The starting design is a 118-residue nanobody modelled against a lipase from Legionellales.

Lipase sequence: MSPISISDFRFMWRGKHVEVLKNEHANLLDNIAIHTGKKERALLLLHGFSSSPAVFRALVPSLPNYDTIVCPSLPGHAQNLLAFSQSTYQDWIKASEEFCEKLTKEYKKVDVLGLSLGGVLACHLSEQFALNHLYLLAPALALRININLALKLTTMLKGLGLRYVRNRAGNLRSNTYKELAYRQLPLNSIMQILKLIKSFNYEQPKCPTDLFLGALDEVVDSQKVASLFKDNPQVKIHWLYESAHVLPLDGELDAIIKTVQENFS

Starting nanobody sequence: EVQLVESGGGLVQPGGSLRLSCAASGFDIFFENLSWVRQAPGKGLEWIGRIHNEDDKSYNPSLKSLVTISRDNSKNTLYLQMNSLRAEDTATYYCARAYGGGLKASYWGQGTTVTVSS

Predicted starting complex, target first:
């Protein structure tokens, strides 16, 4: 089986690779799993495309006292580039369903929080399971790029023999944290997320939902995403006017923390 | 009452095999990154390996041919299979979990002692 490859990762800020991942910090790639033993409230965290559970490292210490907080790695993530290139969006969906099913069978109330790709998966879970609360951070329901053109370009580049492109993650305004992500994106993996977004037909959530959007987001079309949820009384929309895409590492993280704390009771 | 309890240690002859168990309670090991570490008398901690799931394992390169980590989710138990044991494998063996994701907190069992008599 494919081992973890530390060299496949970089810390990124505003599209630049700013630091390598060192062996002594390899635990950044590990699942987040915190348990207190009680079985009342669980929180499932879902990370984004090419990312890892480490994206939540600033959020988790300030979360309220959930009985469990987990962020498992999605298939092919936090591992190595080959494993990432071999994973499909169906694998990501199936894994997220398994994570949520285990929690809903064990805990009385389950909240889900999803960032970007994890936001699309969180929306999917809200249709499949009776969730207590849904938190959507810059969900990748609408991208600034044209998906059909991006699929055509990716297909053409694969036909020319390319397999990878440089990852330009770290869409952040704050410089306190850098985003840990794969240094490259397999063209196969890009096609998988684009196919997921193109085919995703989301019905409105049936549980209380807090949607957070970065006004400076260069990846997700925040205006289009907001329009998908307007007029739904279950959804409260929070605009973060000084934030970009990677909201849990950006400068307005405190607003997210405050909302989660207020809803916890 | 989150607990990790190691068992299966004891005296074994050189060349023998041993399977250690780590029973977890209070949480579902499905979500965890679980590790085995060991400490020989008078020595520092030595990482043996970890498991995210059956398809995602990592081992200390120096021990890779000698050990196998597995788990049984239905029994909530982690295993360490050790083969071709040598006197230098004499140690206390611990299972461990960490909060992960760059968080600093961790939890260790009390360990189980393996003695390989030469």
């Amino acid at each position: 089986m494919s081992p973890i490859s530390i060299s496949d990762f970089r810390f990124m800020w505003r599209g630049k690779h700013v630091e390598v991942l060192k062996n002594e910090h390899a635990n950044l790639l590990d699942n987040i799993a915190i348990h207190t033993g009680k079985k009342e409230r669980a929180l499932l965290l879902l990370h984004g495309f090419s990312s890892s559970p480490a994206v939540f490292r600033a959020l988790v210490p300030s979360l309220p006292n959930y009985d469990t907080i987990v962020c498992p790695s999605l298939p092919g993530h936090a591992q190595n580039l080959l494993a990432f290139s071999q994973s499909t969006y169906q694998d990501w969906i199936k894994a997220s369903e398994e994570f949520c099913e285990k929690l809903t069978k064990e805990y009385k109330k389950v909240d889900v929080l999803g960032l970007s790709l994890g936001g699309v998966l969180a929306c999917h879970l809200s249709e499949q399971f009776a969730l207590n609360h849904l938190y959507l951070l810059a969900p990748a329901l609408a991208l600034r790029i044209n998906i059909n053109l991006a699929l055509k370009l990716t297909t053409m580049l694969k036909g020319l023999g390319l397999r990878y492109v440089r990852n330009r993650a770290g869409n952040l305004r704050s410089n306190t944290y850098k985003e840990l992500a794969y240094r490259q994106l397999p063209l196969n993996s890009i096609m998988q997320i684009l196919k997921l977004i193109k085919s995703f037909n989301y019905e409105q959530p049936k549980c209380p939902t807090d949607l957070f959007l970065g006004a400076l987001d260069e990846v997700v079309d925040s205006q289009k995403v907001a329009s998908l949820f307007k007029d739904n009384p279950q959804v409260k929309i929070h605009w973060l006017y000084e934030s970009a895409h990677v909201l849990p590492l950006d400068g307005e993280l405190d607003a997210i923390i405050k909302t989660v704390q207020e809803n916890f009771s | 009452e989150v607990q990790l309890v190691e068992s299966g240690g004891g005296l074994v002859q050189p060349g023998g095999s041993l399977r250690l168990s780590c029973a977890a309670s209070g949480f579902d090991i499905f979500f965890e990154n679980l590790s085995w570490v060991r400490q020989a008398p008078g020595k520092g901690l030595e990482w043996i390996g970890r498991i995210h799931n059956e398809d995602d394992k990592s081992y200390n390169p120096s021990l890779k041919s000698l050990v196998t980590i597995s788990r049984d989710n239905s029994k909530n138990t982690l295993y360490l299979q050790m083969n071709s044991l040598r006197a230098e494998d004499t140690a206390t063996y611990y299972c461990a979990r960490a909060y992960g994701g760059g968080l600093k907190a961790s939890y260790w069992g009390q360990g189980t002692t393996v003695t390989v008599s030469s």

Residues are numbered sequentially along each chain, not by an antibody scheme. Every structure and every effect on binding described here is computed rather than measured.

All three binding loops of the nanobody meet the lipase. CDR1 lies against the target helix bearing Phe99 and Lys102 and reaches His35 on a nearby strand. CDR2 sits by the target loop around Asp30, while CDR3 makes backbone hydrogen bonds to the target's Asn27, Asp30 and Ala33. Each round makes one mutation in the template, meaning the best design so far.

## Round 1: Phe31→Arg

Phe31 in CDR1 nestles among the target's Val70, Phe99, Lys102 and Leu103, and its backbone hydrogen-bonds to the target's Asn31. The arginine variant's predicted binding is weaker than the template's, so phenylalanine stays.

The variant has no reliable placement on the lipase, leaving no new contacts to read. A charged side chain is probably a poor substitute for a ring in this largely hydrophobic patch.

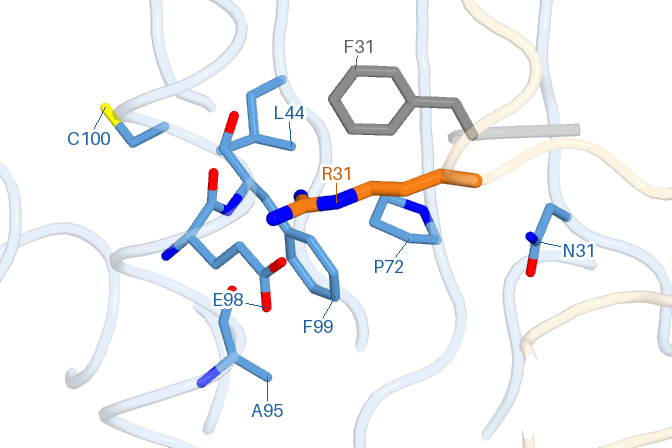
Phe31→Arg overlaid on the template's pose, with the old side chain gray, the new one orange, and target residues including Asn31, Pro72 and Phe99 blue. Here and below, any dashes link polar atoms that lie close in one sampled model; the description keeps to bonds found in a majority of the models.

## Round 2: Glu32→Tyr

Next along CDR1, Glu32 hydrogen-bonds to the target's His35. The tyrosine variant is expected to bind less strongly and is set aside.

Its position on the target is uncertain. One plausible reading is that a bulky, neutral ring cannot reproduce the way a carboxylate meets the histidine.

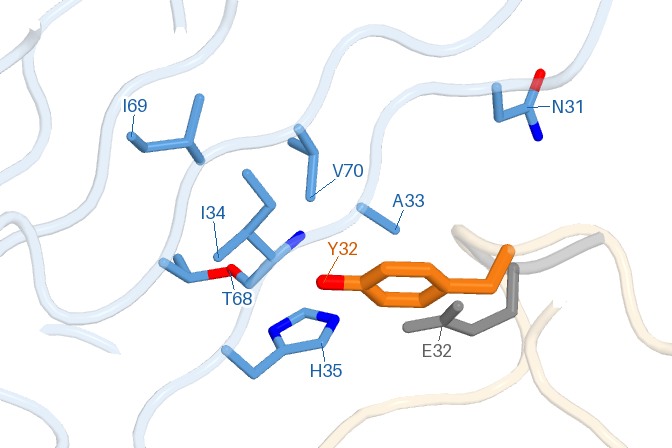
Glu32→Tyr overlaid on the template's pose, near target Ala33, Ile34 and His35.

## Round 3: Phe27→Met

The binder's Phe27, also in CDR1, rests against that same His35. Methionine here is predicted to lower affinity, and the template is unchanged.

No dependable complex emerges. Methionine is hydrophobic too, which suggests that the flat, rigid shape of phenylalanine matters beside the histidine ring.

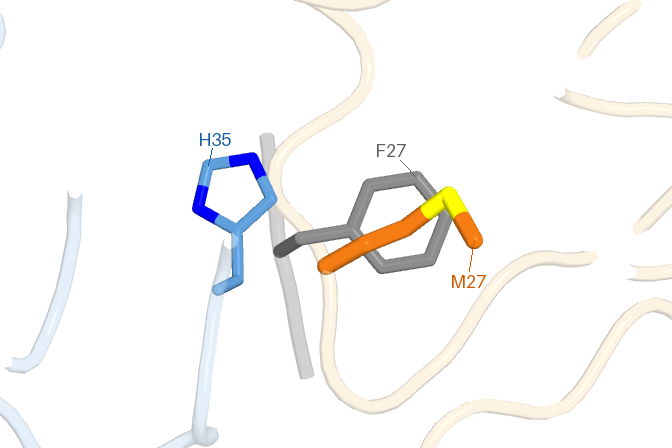
Phe27→Met beside target His35.

## Round 4: His52→Tyr

His52 in CDR2 only grazes the target's Ile4, Leu29 and Asp30. With tyrosine, modelled recognition of the lipase is poorer than in the template, so the mutation is dropped.

The variant cannot be placed with confidence. The larger ring may fit badly against the target loop, but such light original contacts do not explain the result.

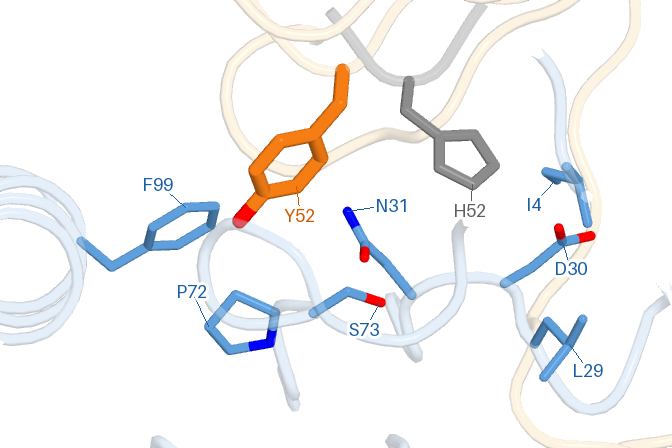
His52→Tyr with target Ile4, Leu29, Asp30 and Asn31.

## Round 5: Phe30→Tyr

Phe30 in CDR1 lies on the target helix, against Glu98, Phe99 and Lys102. If we introduce tyrosine, the prediction is looser binding, and we keep phenylalanine.

The bound arrangement is again unresolved. Tyrosine adds only a hydroxyl, so perhaps that group lacks room or a hydrogen-bonding partner.

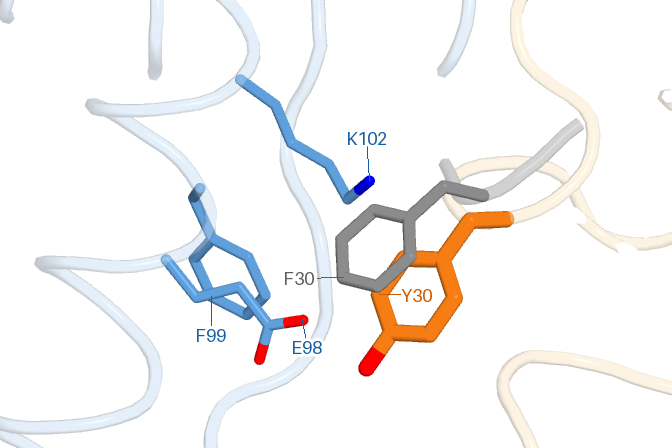
Phe30→Tyr overlaid on the template's pose, with target Glu98, Phe99 and Lys102.

## Round 6: Gly101→Glu

Gly101 in CDR3 forms backbone-to-backbone hydrogen bonds with the target's Asn27 and Asp30. The glutamate variant's computed affinity is lower than the template's, so glycine remains.

There is no trustworthy pose to inspect. Glycine permits close approaches and unusual backbone angles, and adding a side chain probably interferes with one or both.

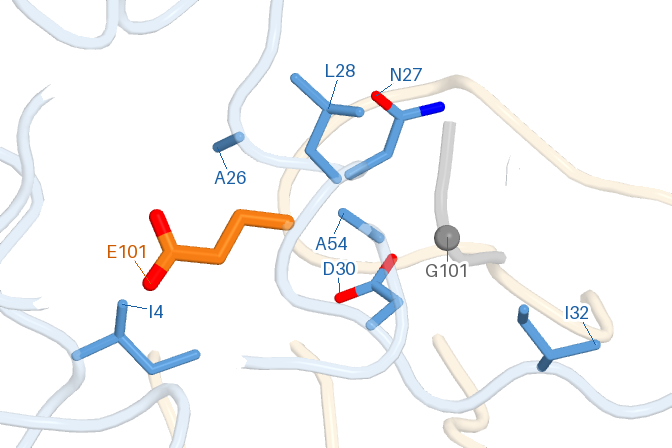
Gly101→Glu overlaid on the template's pose, near target Asn27, Leu28 and Asp30.

## Round 7: Phe31→Asp

This mutation puts a short acid in place of the CDR1 ring that touches the target's Val70, Phe99, Lys102 and Leu103. Binding of this variant is predicted to be weaker than the template's, and it is not carried forward.

Like the arginine variant, it finds no convincing placement. Since both charges fare worse, the likely common cause is lost hydrophobic packing, which the prospect of pairing with Lys102 does not offset.

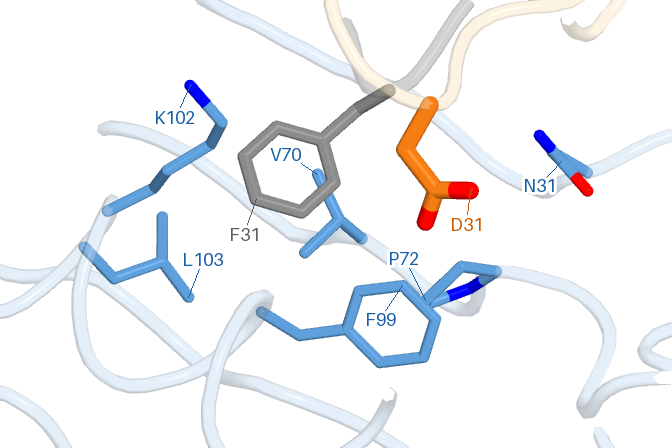
Phe31→Asp overlaid on the template's pose, among target Val70, Phe99, Lys102 and Leu103.

## Round 8: Asp28→Ser

Asp28 in CDR1 sits close to another acid, the target's Glu106. The serine variant is expected to bind more strongly, and it becomes the template.

Ser28 makes only glancing contact with the target's His35, Lys102 and Glu106. The benefit therefore probably comes from removing repulsion between negative charges. A mutation can help without forming a new bond.

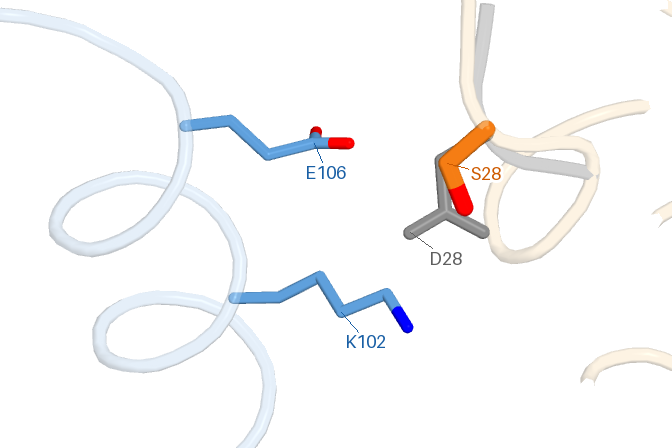
Asp28→Ser with target Lys102 and Glu106.

## Round 9: Glu32→Asp

Here the CDR1 acid that hydrogen-bonds to the target's His35 is shortened by one methylene group. The mutation is predicted to enhance affinity and joins Ser28 in the template.

Asp32 keeps the bond to His35, and the binder's Arg97 gains a hydrogen bond to the backbone of the target's Ala33. Unlike tyrosine, aspartate preserves the carboxylate, and its shorter reach may let the loops settle more snugly against the strand.

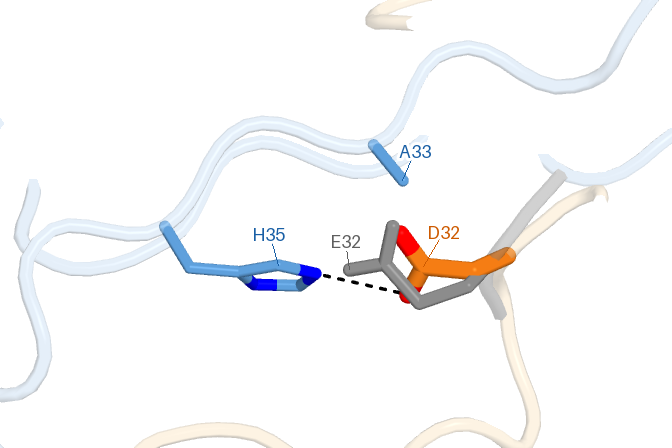
Glu32→Asp with target Ala33 and His35.

## Round 10: His52→Lys

In the current template, the binder's His52 leans on the target's Ile4. With lysine, modelled recognition of the lipase improves, and the mutation is carried forward.

Lys52 hydrogen-bonds to the backbones of the target's Leu29 and Ala78 and lies against Asp30 and Asn31. Elsewhere, the binder's Gly26 gains a backbone hydrogen bond to target Lys39, Asp32 meets target Ala33, and Asp56 meets target Ile4. A slender, flexible chain ending in an amine can probably reach carbonyl oxygens that the histidine and tyrosine rings cannot.

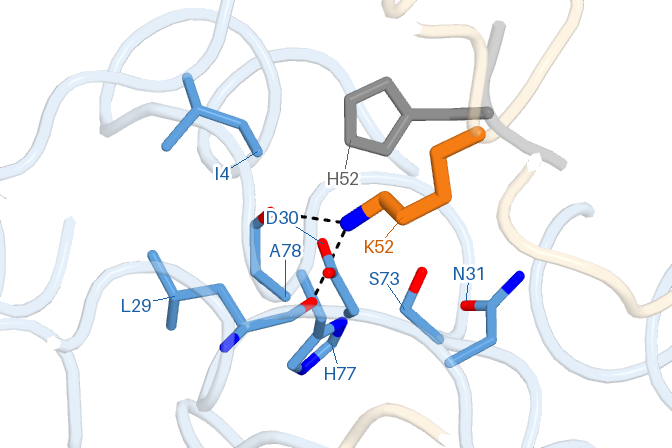
His52→Lys with target Ile4, Leu29, Asp30, Asn31 and Ala78.

## Round 11: Tyr99→Glu

Tyr99 in CDR3 pairs its backbone with that of the target's Ala33 and rests against Ile34. If we introduce glutamate, the prediction is tighter binding, so Glu99 enters the template.

Glu99 retains both interactions, while the binder's Asp32 and Arg97 lose their contacts with target Ala33. These changes do not explain the gain, though they suggest that the aromatic ring is dispensable.

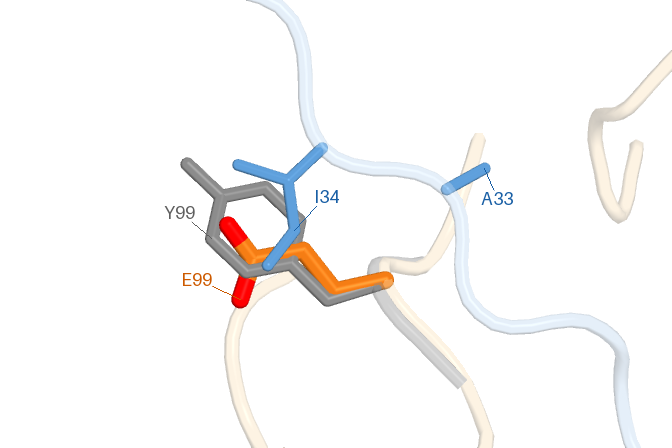
Tyr99→Glu with target Ala33 and Ile34.

## Round 12: Gly26→Trp

Gly26, at the start of CDR1, now just brushes the target's Gly37 and Lys39. The tryptophan variant's computed affinity is far lower than the template's, and glycine is retained.

No reliable complex is obtained. The large indole may crowd the target loop, or CDR1 may need glycine's flexibility. Light contact does not necessarily mean spare room.

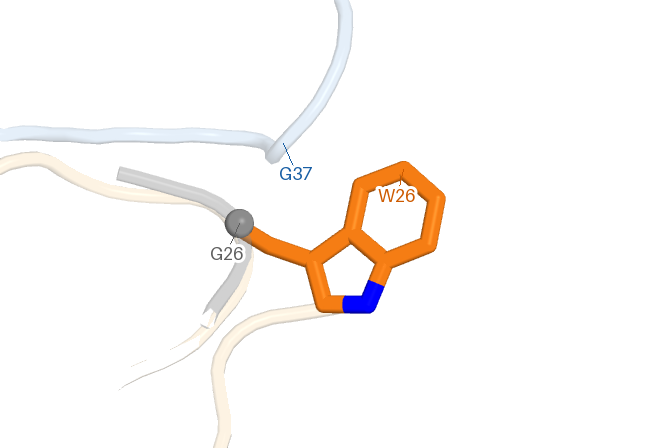
Gly26→Trp overlaid on the template's pose, beside target Gly37.

## Round 13: Gly101→Asp

Aspartate replaces the CDR3 glycine whose backbone bonds to the target's Asn27 and Asp30. This variant's predicted binding is far weaker than the template's, and it is set aside.

Asp101 makes no consistent contact with the lipase. The binder also loses the salt bridge from Arg50 to target Asp30 and the contact from Val2 to target Thr36. Its Asp56 leaves target Ile4 and, with Asp55, engages target Gln79, while Arg97 regains its bond to target Ala33. As with glutamate, added bulk or a negative charge near Asp30 probably disrupts the close backbone pairing, here apparently shifting the wider interface.

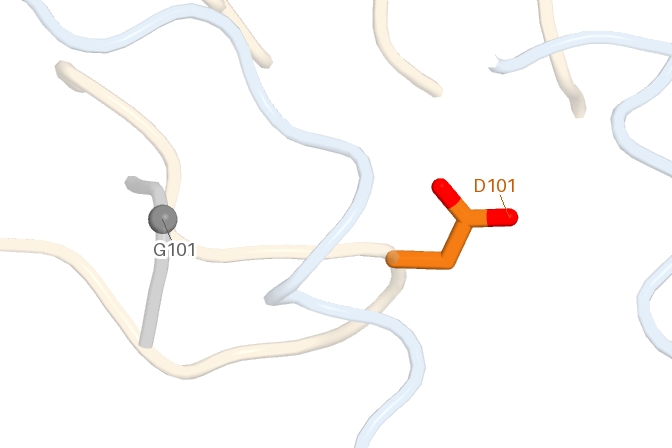
Gly101→Asp, with the template nanobody overlaid on the variant's pose.

## Round 14: Phe30→Pro

The binder's Phe30 still lies across the target's Glu98, Phe99 and Lys102. With proline, modelled recognition of the lipase is far poorer, so the template stands.

Pro30 reaches only Lys102. The binder's Ser28 gains a hydrogen bond to target Glu106 and its Tyr59 touches target Met1, but these evidently do not compensate. Proline covers less of the helix and may also distort CDR1. Together with the tyrosine result, this suggests a preference for an unmodified phenyl ring.

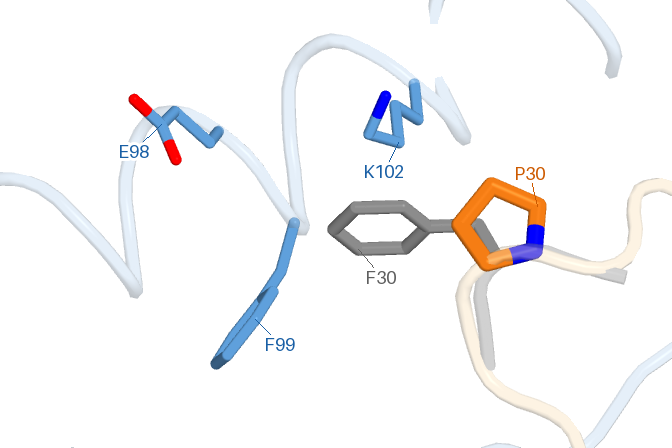
Phe30→Pro with target Glu98, Phe99 and Lys102.

## The best design and what the target favors

The best design in the series carries Asp28→Ser, Glu32→Asp, His52→Lys and Tyr99→Glu. It is predicted to bind far better than the start, and its interface is modelled with confidence.

Final nanobody sequence: EVQLVESGGGLVQPGGSLRLSCAASGFSIFFDNLSWVRQAPGKGLEWIGRIKNEDDKSYNPSLKSLVTISRDNSKNTLYLQMNSLRAEDTATYYCARAEGGGLKASYWGQGTTVTVSS

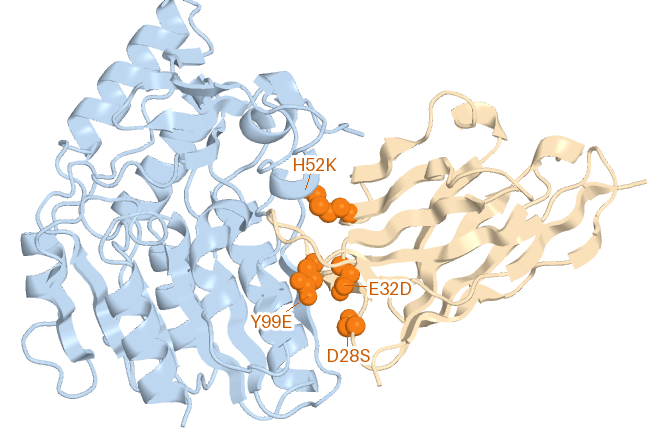
The whole final complex, with the lipase pale blue, the nanobody pale orange, and side chains that differ from the start as orange spheres.

In CDR1, the predictions favor phenylalanines at positions 30 and 31 to cover the patch around the target's Phe99 and Lys102. They also favor an aromatic ring at 27 and a short acid at 32 to meet target His35, with a small neutral residue at 28 beside target Glu106.

In CDR2, they favor long, positive side chains at the target's Asp30 loop: Arg50 forms the salt bridge and Lys52 bonds to backbone oxygens. CDR3 holds on largely through its backbone, with glutamate preferred to tyrosine at 99 and glycine favored at 101. Its Leu103 adds hydrophobic contact with the target's Ile32, Ile34, Val60 and Pro61. The binder's Arg50 and Leu103 are never varied, so their roles rest on modelled contacts alone.

On the binder, the predictions argue against charge at 31, an acid at 28 or 101, bulky rings at 26, 32 or 52, and trading away the phenylalanines at 27 and 30, even for seemingly similar residues.